# Side-chain replacements in a minibinder for 2-C-methyl-D-erythritol 2,4-cyclodiphosphate synthase

The target is 2-C-methyl-D-erythritol 2,4-cyclodiphosphate synthase from unclassified Gammaproteobacteria.

Target sequence: MIFKINGTTVSNLRIGFGFDSHQIEKGDSMTLGGVEISCGYQIIAHSDGDVVTHAICDALLGASHLGDLGSFVPDDDSTKNLSSLVILKNVMTKITDLEMIVINIDSTFVGNIPRLEPHKSNMEHKLAEVININSDNISCKATTTDGMGPEGRNEGISAYATVLLEKIK

Starting binder sequence: SMTEEEERAEIERLMARVRELAERRREESGGDDEETAEQVERVLRDAAQAAGSKDFGYAKKILRILIRRLQ

Co-folded model of the target and the binder:
Amino acid sequence: MIFKINGTTVSNLRIGFGFDSHQIEKGDSMTLGGVEISCGYQIIAHSDGDVVTHAICDALLGASHLGDLGSFVPDDDSTKNLSSLVILKNVMTKITDLEMIVINIDSTFVGNIPRLEPHKSNMEHKLAEVININSDNISCKATTTDGMGPEGRNEGISAYATVLLEKIK
Amino acid sequence: SMTEEEERAEIERLMARVRELAERRREESGGDDEETAEQVERVLRDAAQAAGSKDFGYAKKILRILIRRLQ
Repeated sequence: MIFKINGTTVSNLRIGFGFDSHQIEKGDSMTLGGVEISCGYQIIAHSDGDVVTHAICDALLGASHLGDLGSFVPDDDSTKNLSSLVILKNVMTKITDLEMIVINIDSTFVGNIPRLEPHKSNMEHKLAEVININSDNISCKATTTDGMGPEGRNEGISAYATVLLEKIK
Repeated sequence: SMTEEEERAEIERLMARVRELAERRREESGGDDEETAEQVERVLRDAAQAAGSKDFGYAKKILRILIRRLQ
């Protein structure tokens, strides 16, 4: 749908921004973007601790004015061990009910561990499948803190995400 | 106050439109858009499942979104 104001077209675009972080410890693997990565560390979380998927969910909720991830998935027994891809599917159901579509998603993982490069394409495809968009519209990027802070000391990992939605009303 | 029969008929019309648009897109791409084909199959399956659970509103919404993307 295109709105006009005094002959000028106005867009129904909505931007969202999301963030998540978790502590890590020595262990076997992490799940990031729905992909299990063997890396000698594990995430300390009530859920699978998938900071990439969580940041995307948080951004989607923000863009759609549905609050934040903490409110959407309270940290209690009903959500214990819930897969982050299931959470993403549930968020997408709400966005669909609002008649909004995802245009693109951009995310950045921050951490020394794991090395994300070999897994980025798989992450993008898994997330795209749940969201029902082409994987070309999801970027899963990675960076470090150059040794600074909790990420540089292998105490934690974090992720940021932005999303662009269009309301098709 | 659409009847269940009317809801299912509308969903079938939307599914038929999806199949028509998907076929056109497949012909235009020379059959080289496997990701779109997989997306279409998933959405058709999800819509059928939603209709089977009598969530007709959701089924129609996901089909209409896909129609918009395929046009």

All structures and binding effects described here come from computation rather than measurement.

## 1. K61->R and R69->L

In this model, K61->R and R69->L together appear to leave the binder worse at binding the target. Both lie in binder helix 3. K61 rests against target T96 and E99 and hydrogen-bonds to the backbone of D97, while R69 bonds to the target's V102 backbone and meets I133.

Arginine keeps the charge at 61 but changes its shape, and leucine cannot form a side-chain hydrogen bond at 69. The variant has no reliable placement, and the two effects cannot be separated. The starting design remains the parent sequence, the best so far and the basis for the next variant.

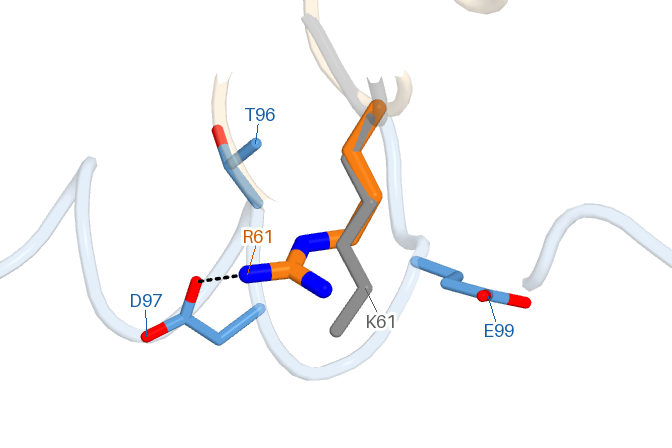
K61->R near target T96, D97 and E99, with the old side chain gray, the new one orange and target residues blue. Only one of the repeated predictions is pictured each time, with dashes for its possible hydrogen bonds; some don't hold up in repeat predictions, and the text doesn't count them.

## 2. E35->D

Given E35->D, the model would expect diminished binding. E35, in binder helix 2, lies against target N134 and S135 and hydrogen-bonds to both the side chain and backbone of S135. Aspartate has the same charge but is one methylene shorter, so it may not reach these partners. No dependable complex emerges to confirm this, and E35 stays.

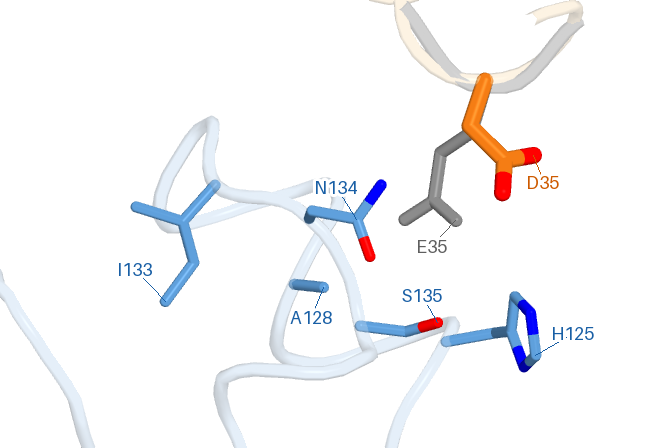
E35->D laid onto the parent's pose, near target H125, A128, I133, N134 and S135.

## 3. Q39->L

Q39->L is predicted, relative to the parent sequence, to be detrimental to binding. The amide of Q39, in binder helix 2, hydrogen-bonds to the backbone of N132 in a target loop. Leucine has no polar group to offer, which may explain why the variant cannot be docked with confidence. Q39 is retained.

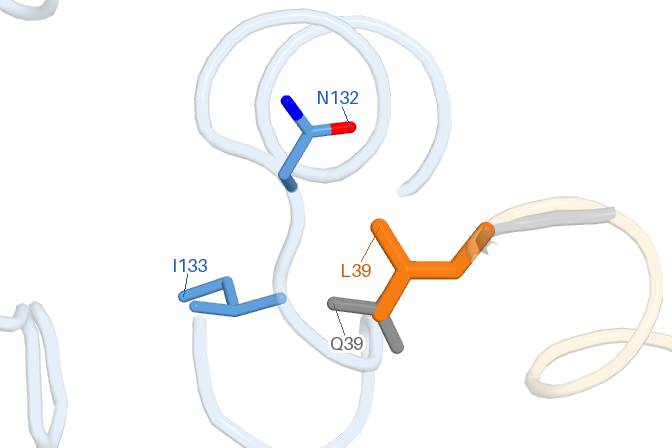
Q39->L laid onto the parent's pose, beside target N132 and I133.

## 4. V43->T

In this model, V43->T appears to make the binder better at binding the target. V43, in helix 2, only grazes target N132. Threonine is nearly the same shape, but its hydroxyl forms a hydrogen bond with that asparagine, probably turning a passive neighbor into a specific partner. Binder Q39 also settles against N132, and E35 gains a bond to target H125. T43 enters the parent sequence.

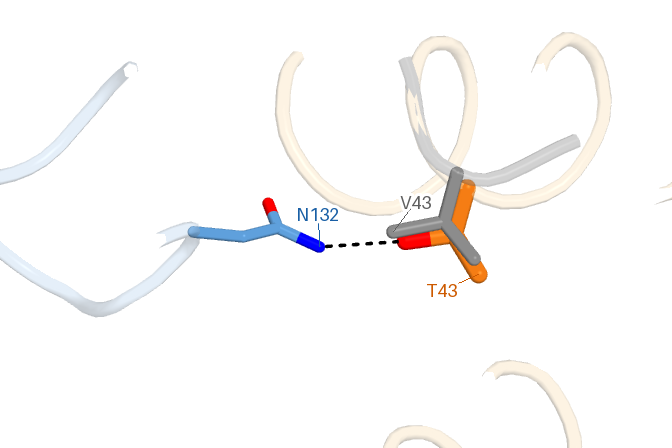
V43->T beside target N132.

## 5. E35->D with T43 present

Given E35->D in the new parent, the model would expect greatly diminished binding. Binder E35 here hydrogen-bonds to target H125 as well as to the side chain and backbone of S135. With aspartate, the placement again becomes uncertain. The repeated result suggests that charge alone cannot substitute for reach in this arrangement, and the replacement is discarded.

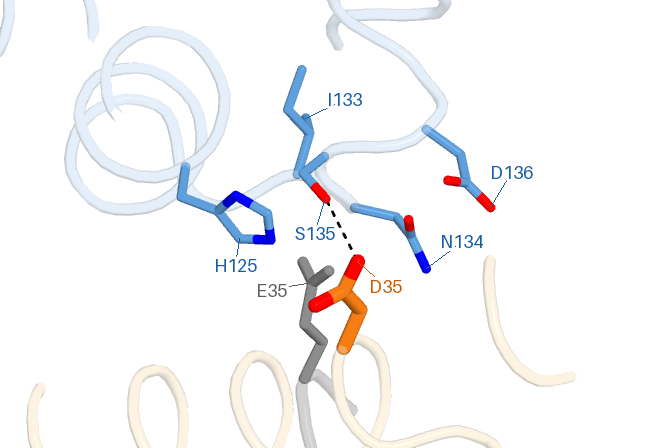
E35->D near target H125, I133, N134, S135 and D136.

## 6. I65->A

I65->A is likely, by the model's account, to be detrimental to binding. I65, in binder helix 3, sits against two target isoleucines, I101 on a strand and I168 in a loop. Alanine scarcely reaches either. Binder I62, R68 and R69 pick up contacts with target T96, I101 and I133, respectively, but these apparently do not repay the lost hydrophobic contact. I65 stays.

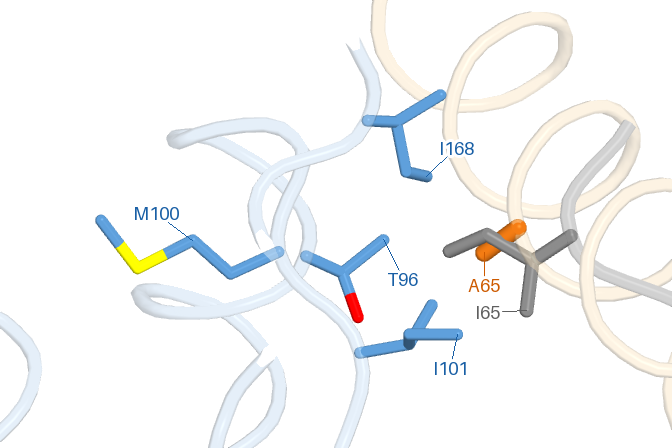
I65->A among target T96, M100, I101 and I168.

## 7. D46->N

In this model, D46->N appears to improve the binder's hold on the target. D46, in helix 2, has only marginal contact with target K89. Asparagine hydrogen-bonds to the backbone of target E129 and to N132. Its neutral amide can donate hydrogen bonds, as a carboxylate cannot, and plausibly sits more comfortably near the acidic E129.

The binder also moves on the target. Q39 gains a bond to target N132, and R42 meets N132 and bonds to the I133 backbone, while E35 gives up its bonds to H125 and S135. The gain may therefore reflect the whole rearrangement. N46 is carried forward.

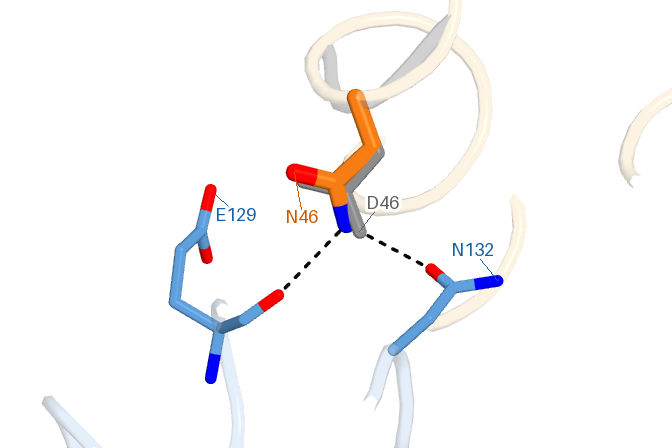
D46->N near target E129 and N132, with the old binder laid onto the new pose.

## 8. R42->L

Given R42->L, the model would expect improved binding. R42, in binder helix 2, forms a salt bridge with target E129, lies against N132 and I133, and bonds to the I133 backbone. Leucine keeps only the close fit against N132 and I133. Binder Q39 also loses a bond to N132, while R69 gains contact with target I168.

A compact nonpolar group may fill this site at less cost than a flexible, charged one that must shed water. L42 joins the parent sequence.

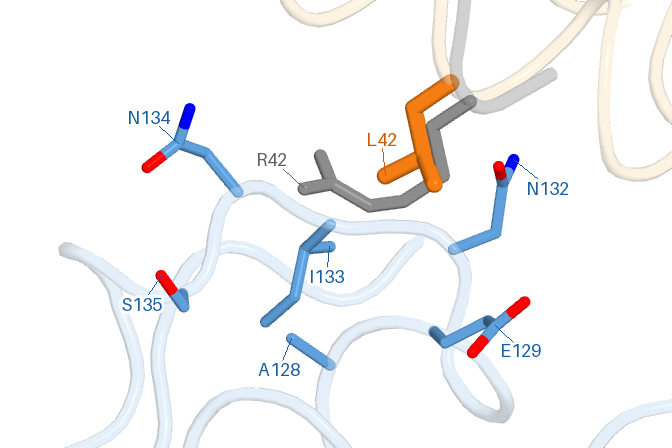
R42->L near target A128, E129, N132, I133, N134 and S135.

## 9. L42->F

L42->F is predicted, relative to the parent sequence, to be strongly detrimental to binding. Whereas binder L42 fits against target N132 and I133, phenylalanine lies against A128 and E129 in the adjoining helix. Binder R69 also loses contact with target I168. The rigid ring seems unable to use the space that suits leucine, so hydrophobicity alone is probably insufficient. L42 stays.

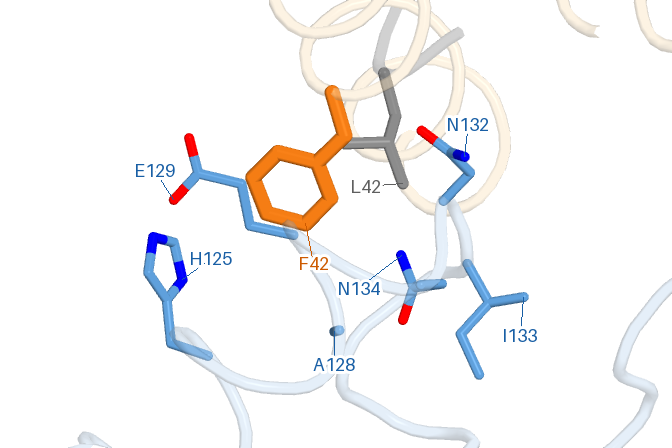
L42->F near target H125, A128, E129, N132, I133 and N134.

## 10. E35->Q and R45->L

In this model, E35->Q and R45->L together appear to leave the binder much worse at binding the target. Both sit in helix 2. Glutamate and glutamine at 35 alike only brush target N137. R45 has slight contact with target E129, whereas leucine has no lasting partner.

Such faint contacts do not explain so large a loss. Each replacement removes a charge, but neither can be singled out, and both are dropped.

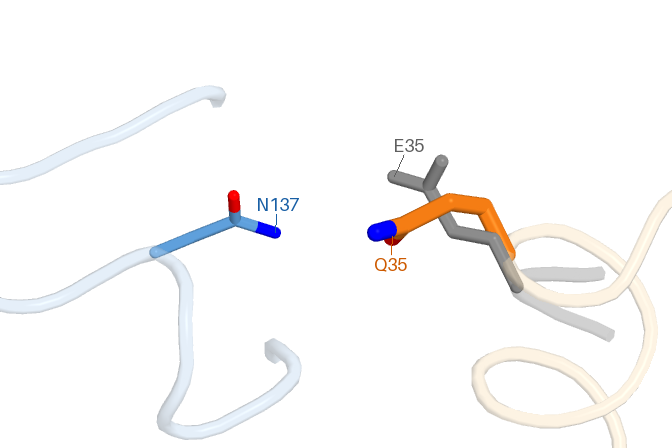
E35->Q beside target N137.

## 11. R69->F

Given R69->F, the model would expect sharply diminished binding. R69, near the end of binder helix 3, lies against target I101 and I168. Phenylalanine might seem a natural partner for two isoleucines, yet it keeps no consistent contact with the target. Arginine's long, flexible chain may reach a surface that the ring cannot. R69 is retained.

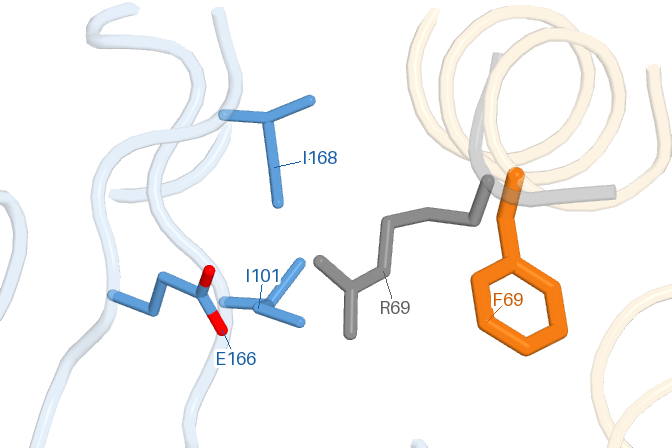
R69->F near target I101, E166 and I168.

## 12. E38->R

E38->R is likely, in the prediction, to be about neutral for binding. E38, in binder helix 2, hydrogen-bonds to target N134, whereas arginine forms a salt bridge with target D136. One polar interaction is apparently traded for another of similar worth, despite the reversal of charge. The parent keeps E38.

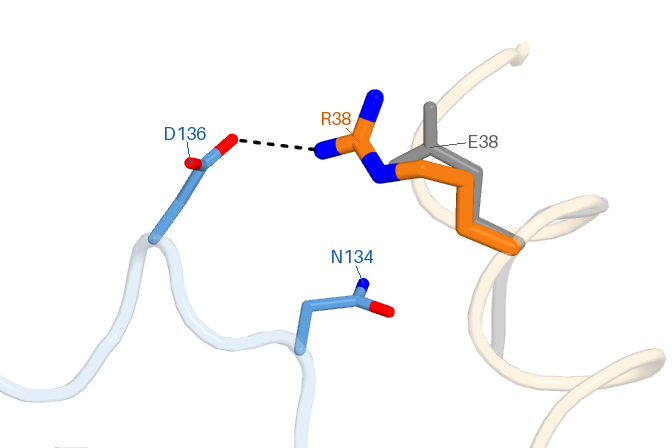
E38->R near target N134 and D136.

## 13. L42->H and R69->A

In this model, L42->H and R69->A together appear to weaken binding severely. Histidine puts a polar ring where binder L42 meets target N132 and I133. Alanine removes most of the chain with which binder R69 reaches target I101 and I168. The variant has no trustworthy placement, and either replacement could be responsible. Neither is kept.

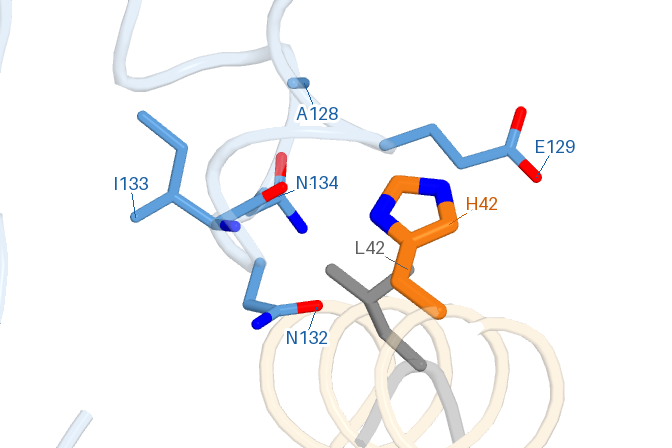
L42->H near target A128, E129, N132, I133 and N134.

## 14. L42->A

Given L42->A alone, the model would expect far poorer binding. A methyl group is probably too small to reproduce binder L42's contact with target N132 and I133, and no convincing complex is found. Together with the phenylalanine variant, this suggests that position 42 needs enough bulk, in a shape that fits. The parent is unchanged.

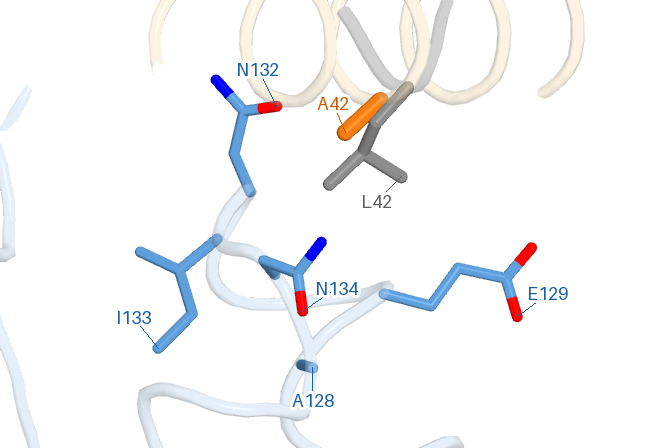
L42->A near target A128, E129, N132, I133 and N134.

## 15. I62->K

I62->K is predicted to be strongly detrimental to binding the target. I62, in binder helix 3, makes only light contact with target T96 and N132, and the lysine variant cannot be placed reliably. A charge between these uncharged residues may lose water without gaining a partner, or it may disturb the binder's own helices. I62 stays for the next variant.

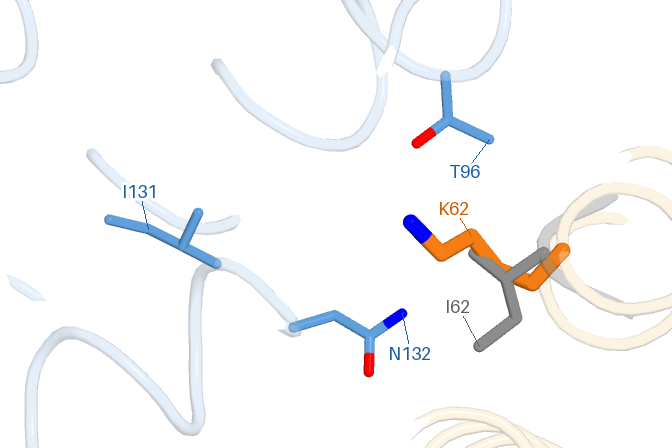
I62->K near target T96, I131 and N132.

## 16. R68->Y

In this model, R68->Y appears to leave the binder about as good as before at binding the target. R68, in helix 3, forms a salt bridge with target E99, while tyrosine instead rests against target I168. The new nonpolar contact seems to offset the lost ion pair. With no clear advantage, the replacement is not adopted.

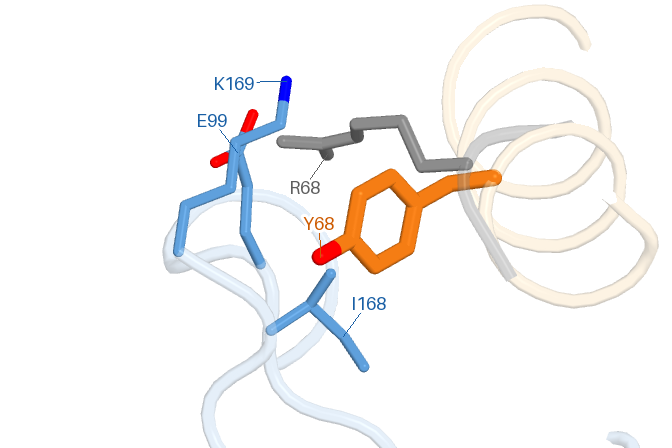
R68->Y near target E99, I168 and K169.

## 17. D55->E and I62->L

Given D55->E and I62->L together, the model would expect improved binding. Position 55, in a binder loop, forms a salt bridge with target K89 as either aspartate or glutamate. In helix 3, leucine at 62 rests firmly against target T96, where isoleucine only skims T96 and N132.

The longer acid may reach its partner more easily, and leucine's different branching may fit the target helix better. Their contributions cannot be separated, and both enter the parent sequence.

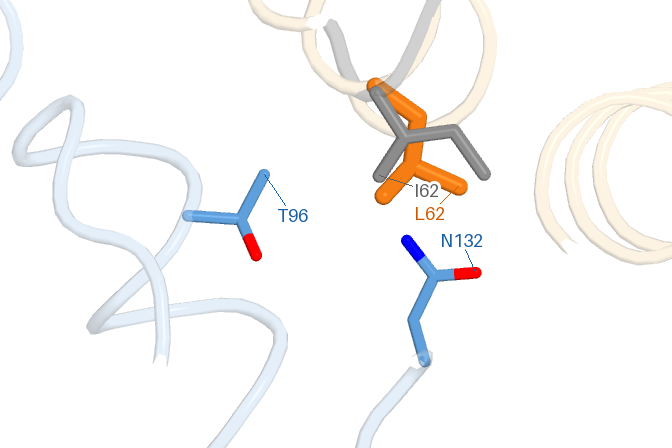
I62->L beside target T96 and N132.

## 18. R69->Y

R69->Y is likely, in the prediction, to be detrimental relative to the parent sequence. Binder R69 now lies against target I101. Tyrosine meets I168 instead, and binder R68 gains a hydrogen bond to the target's K169 backbone. Like phenylalanine, this ring fails to keep the I101 contact, which may account for the loss. R69 remains.

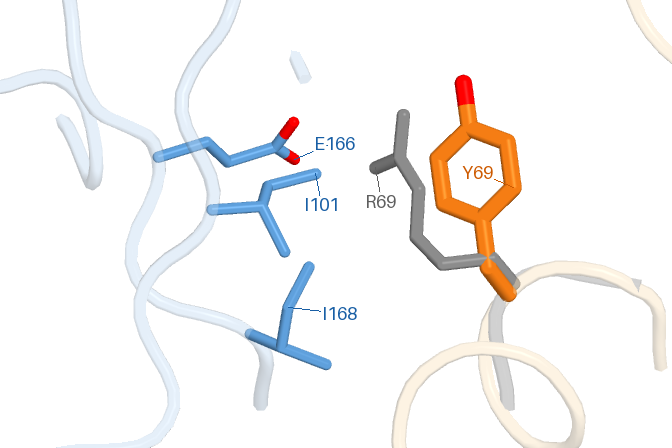
R69->Y near target I101, E166 and I168.

## 19. K61->I

In this model, K61->I appears to leave the binder worse at binding the target. K61, in helix 3, lays its chain against target T96 and pairs its charge with E99. Isoleucine contacts T96 and D97, and binder I65 gains contact with target I101, but the salt bridge disappears. The site seems to favor a side chain with both a nonpolar stem and a charged tip. K61 is retained.

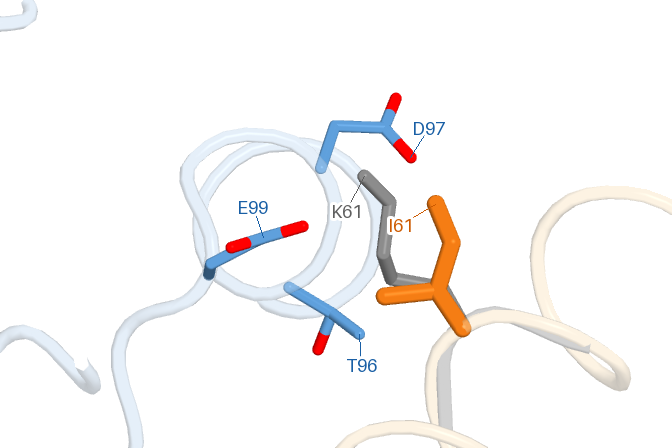
K61->I near target T96, D97 and E99.

## The resulting design and what the target favors

The best design is variant 17, which carries R42->L, V43->T, D46->N, D55->E and I62->L. It is predicted to bind far better than the starting design, and its interface is modelled with confidence.

Final binder sequence: SMTEEEERAEIERLMARVRELAERRREESGGDDEETAEQVELTLRNAAQAAGSKEFGYAKKLLRILIRRLQ

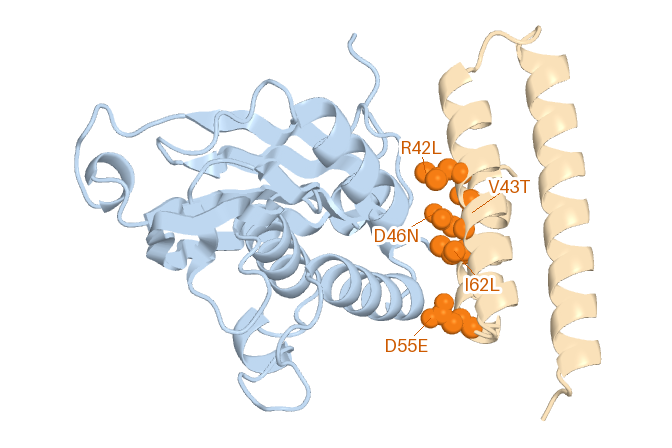
The final complex, with the target pale blue, the binder pale orange and side chains that differ from the start as orange spheres.

Against the target stretch from E129 to I133, the predictions favor neutral hydrogen-bonding groups around a medium-sized aliphatic residue, all from binder helix 2. Q39 bonds to the N132 backbone, T43 to N132, and N46 to both N132 and the E129 backbone. L42 fits against E129, N132 and I133, with R45 forming a salt bridge to E129 alongside.

Along the target helix bearing K89, T93 and T96, the favored design offers nonpolar surface from binder Y58, L62 and the stem of K61. Complementary charges flank this patch: binder E55 pairs with target K89, and K61 and R68 with target E99. Binder I65 supplies aliphatic bulk, here against E99, and the long chain of R69 reaches target I101.

Binder positions 38 and 68 tolerate the alternatives tried. The predictions argue against alanine at 42 or 65, aromatic rings at 42 or 69, lysine at 62, and nonpolar replacements for Q39 or K61. They also disfavor shortening E35 where it reaches target S135, and removing the charges at 35 and 45 together.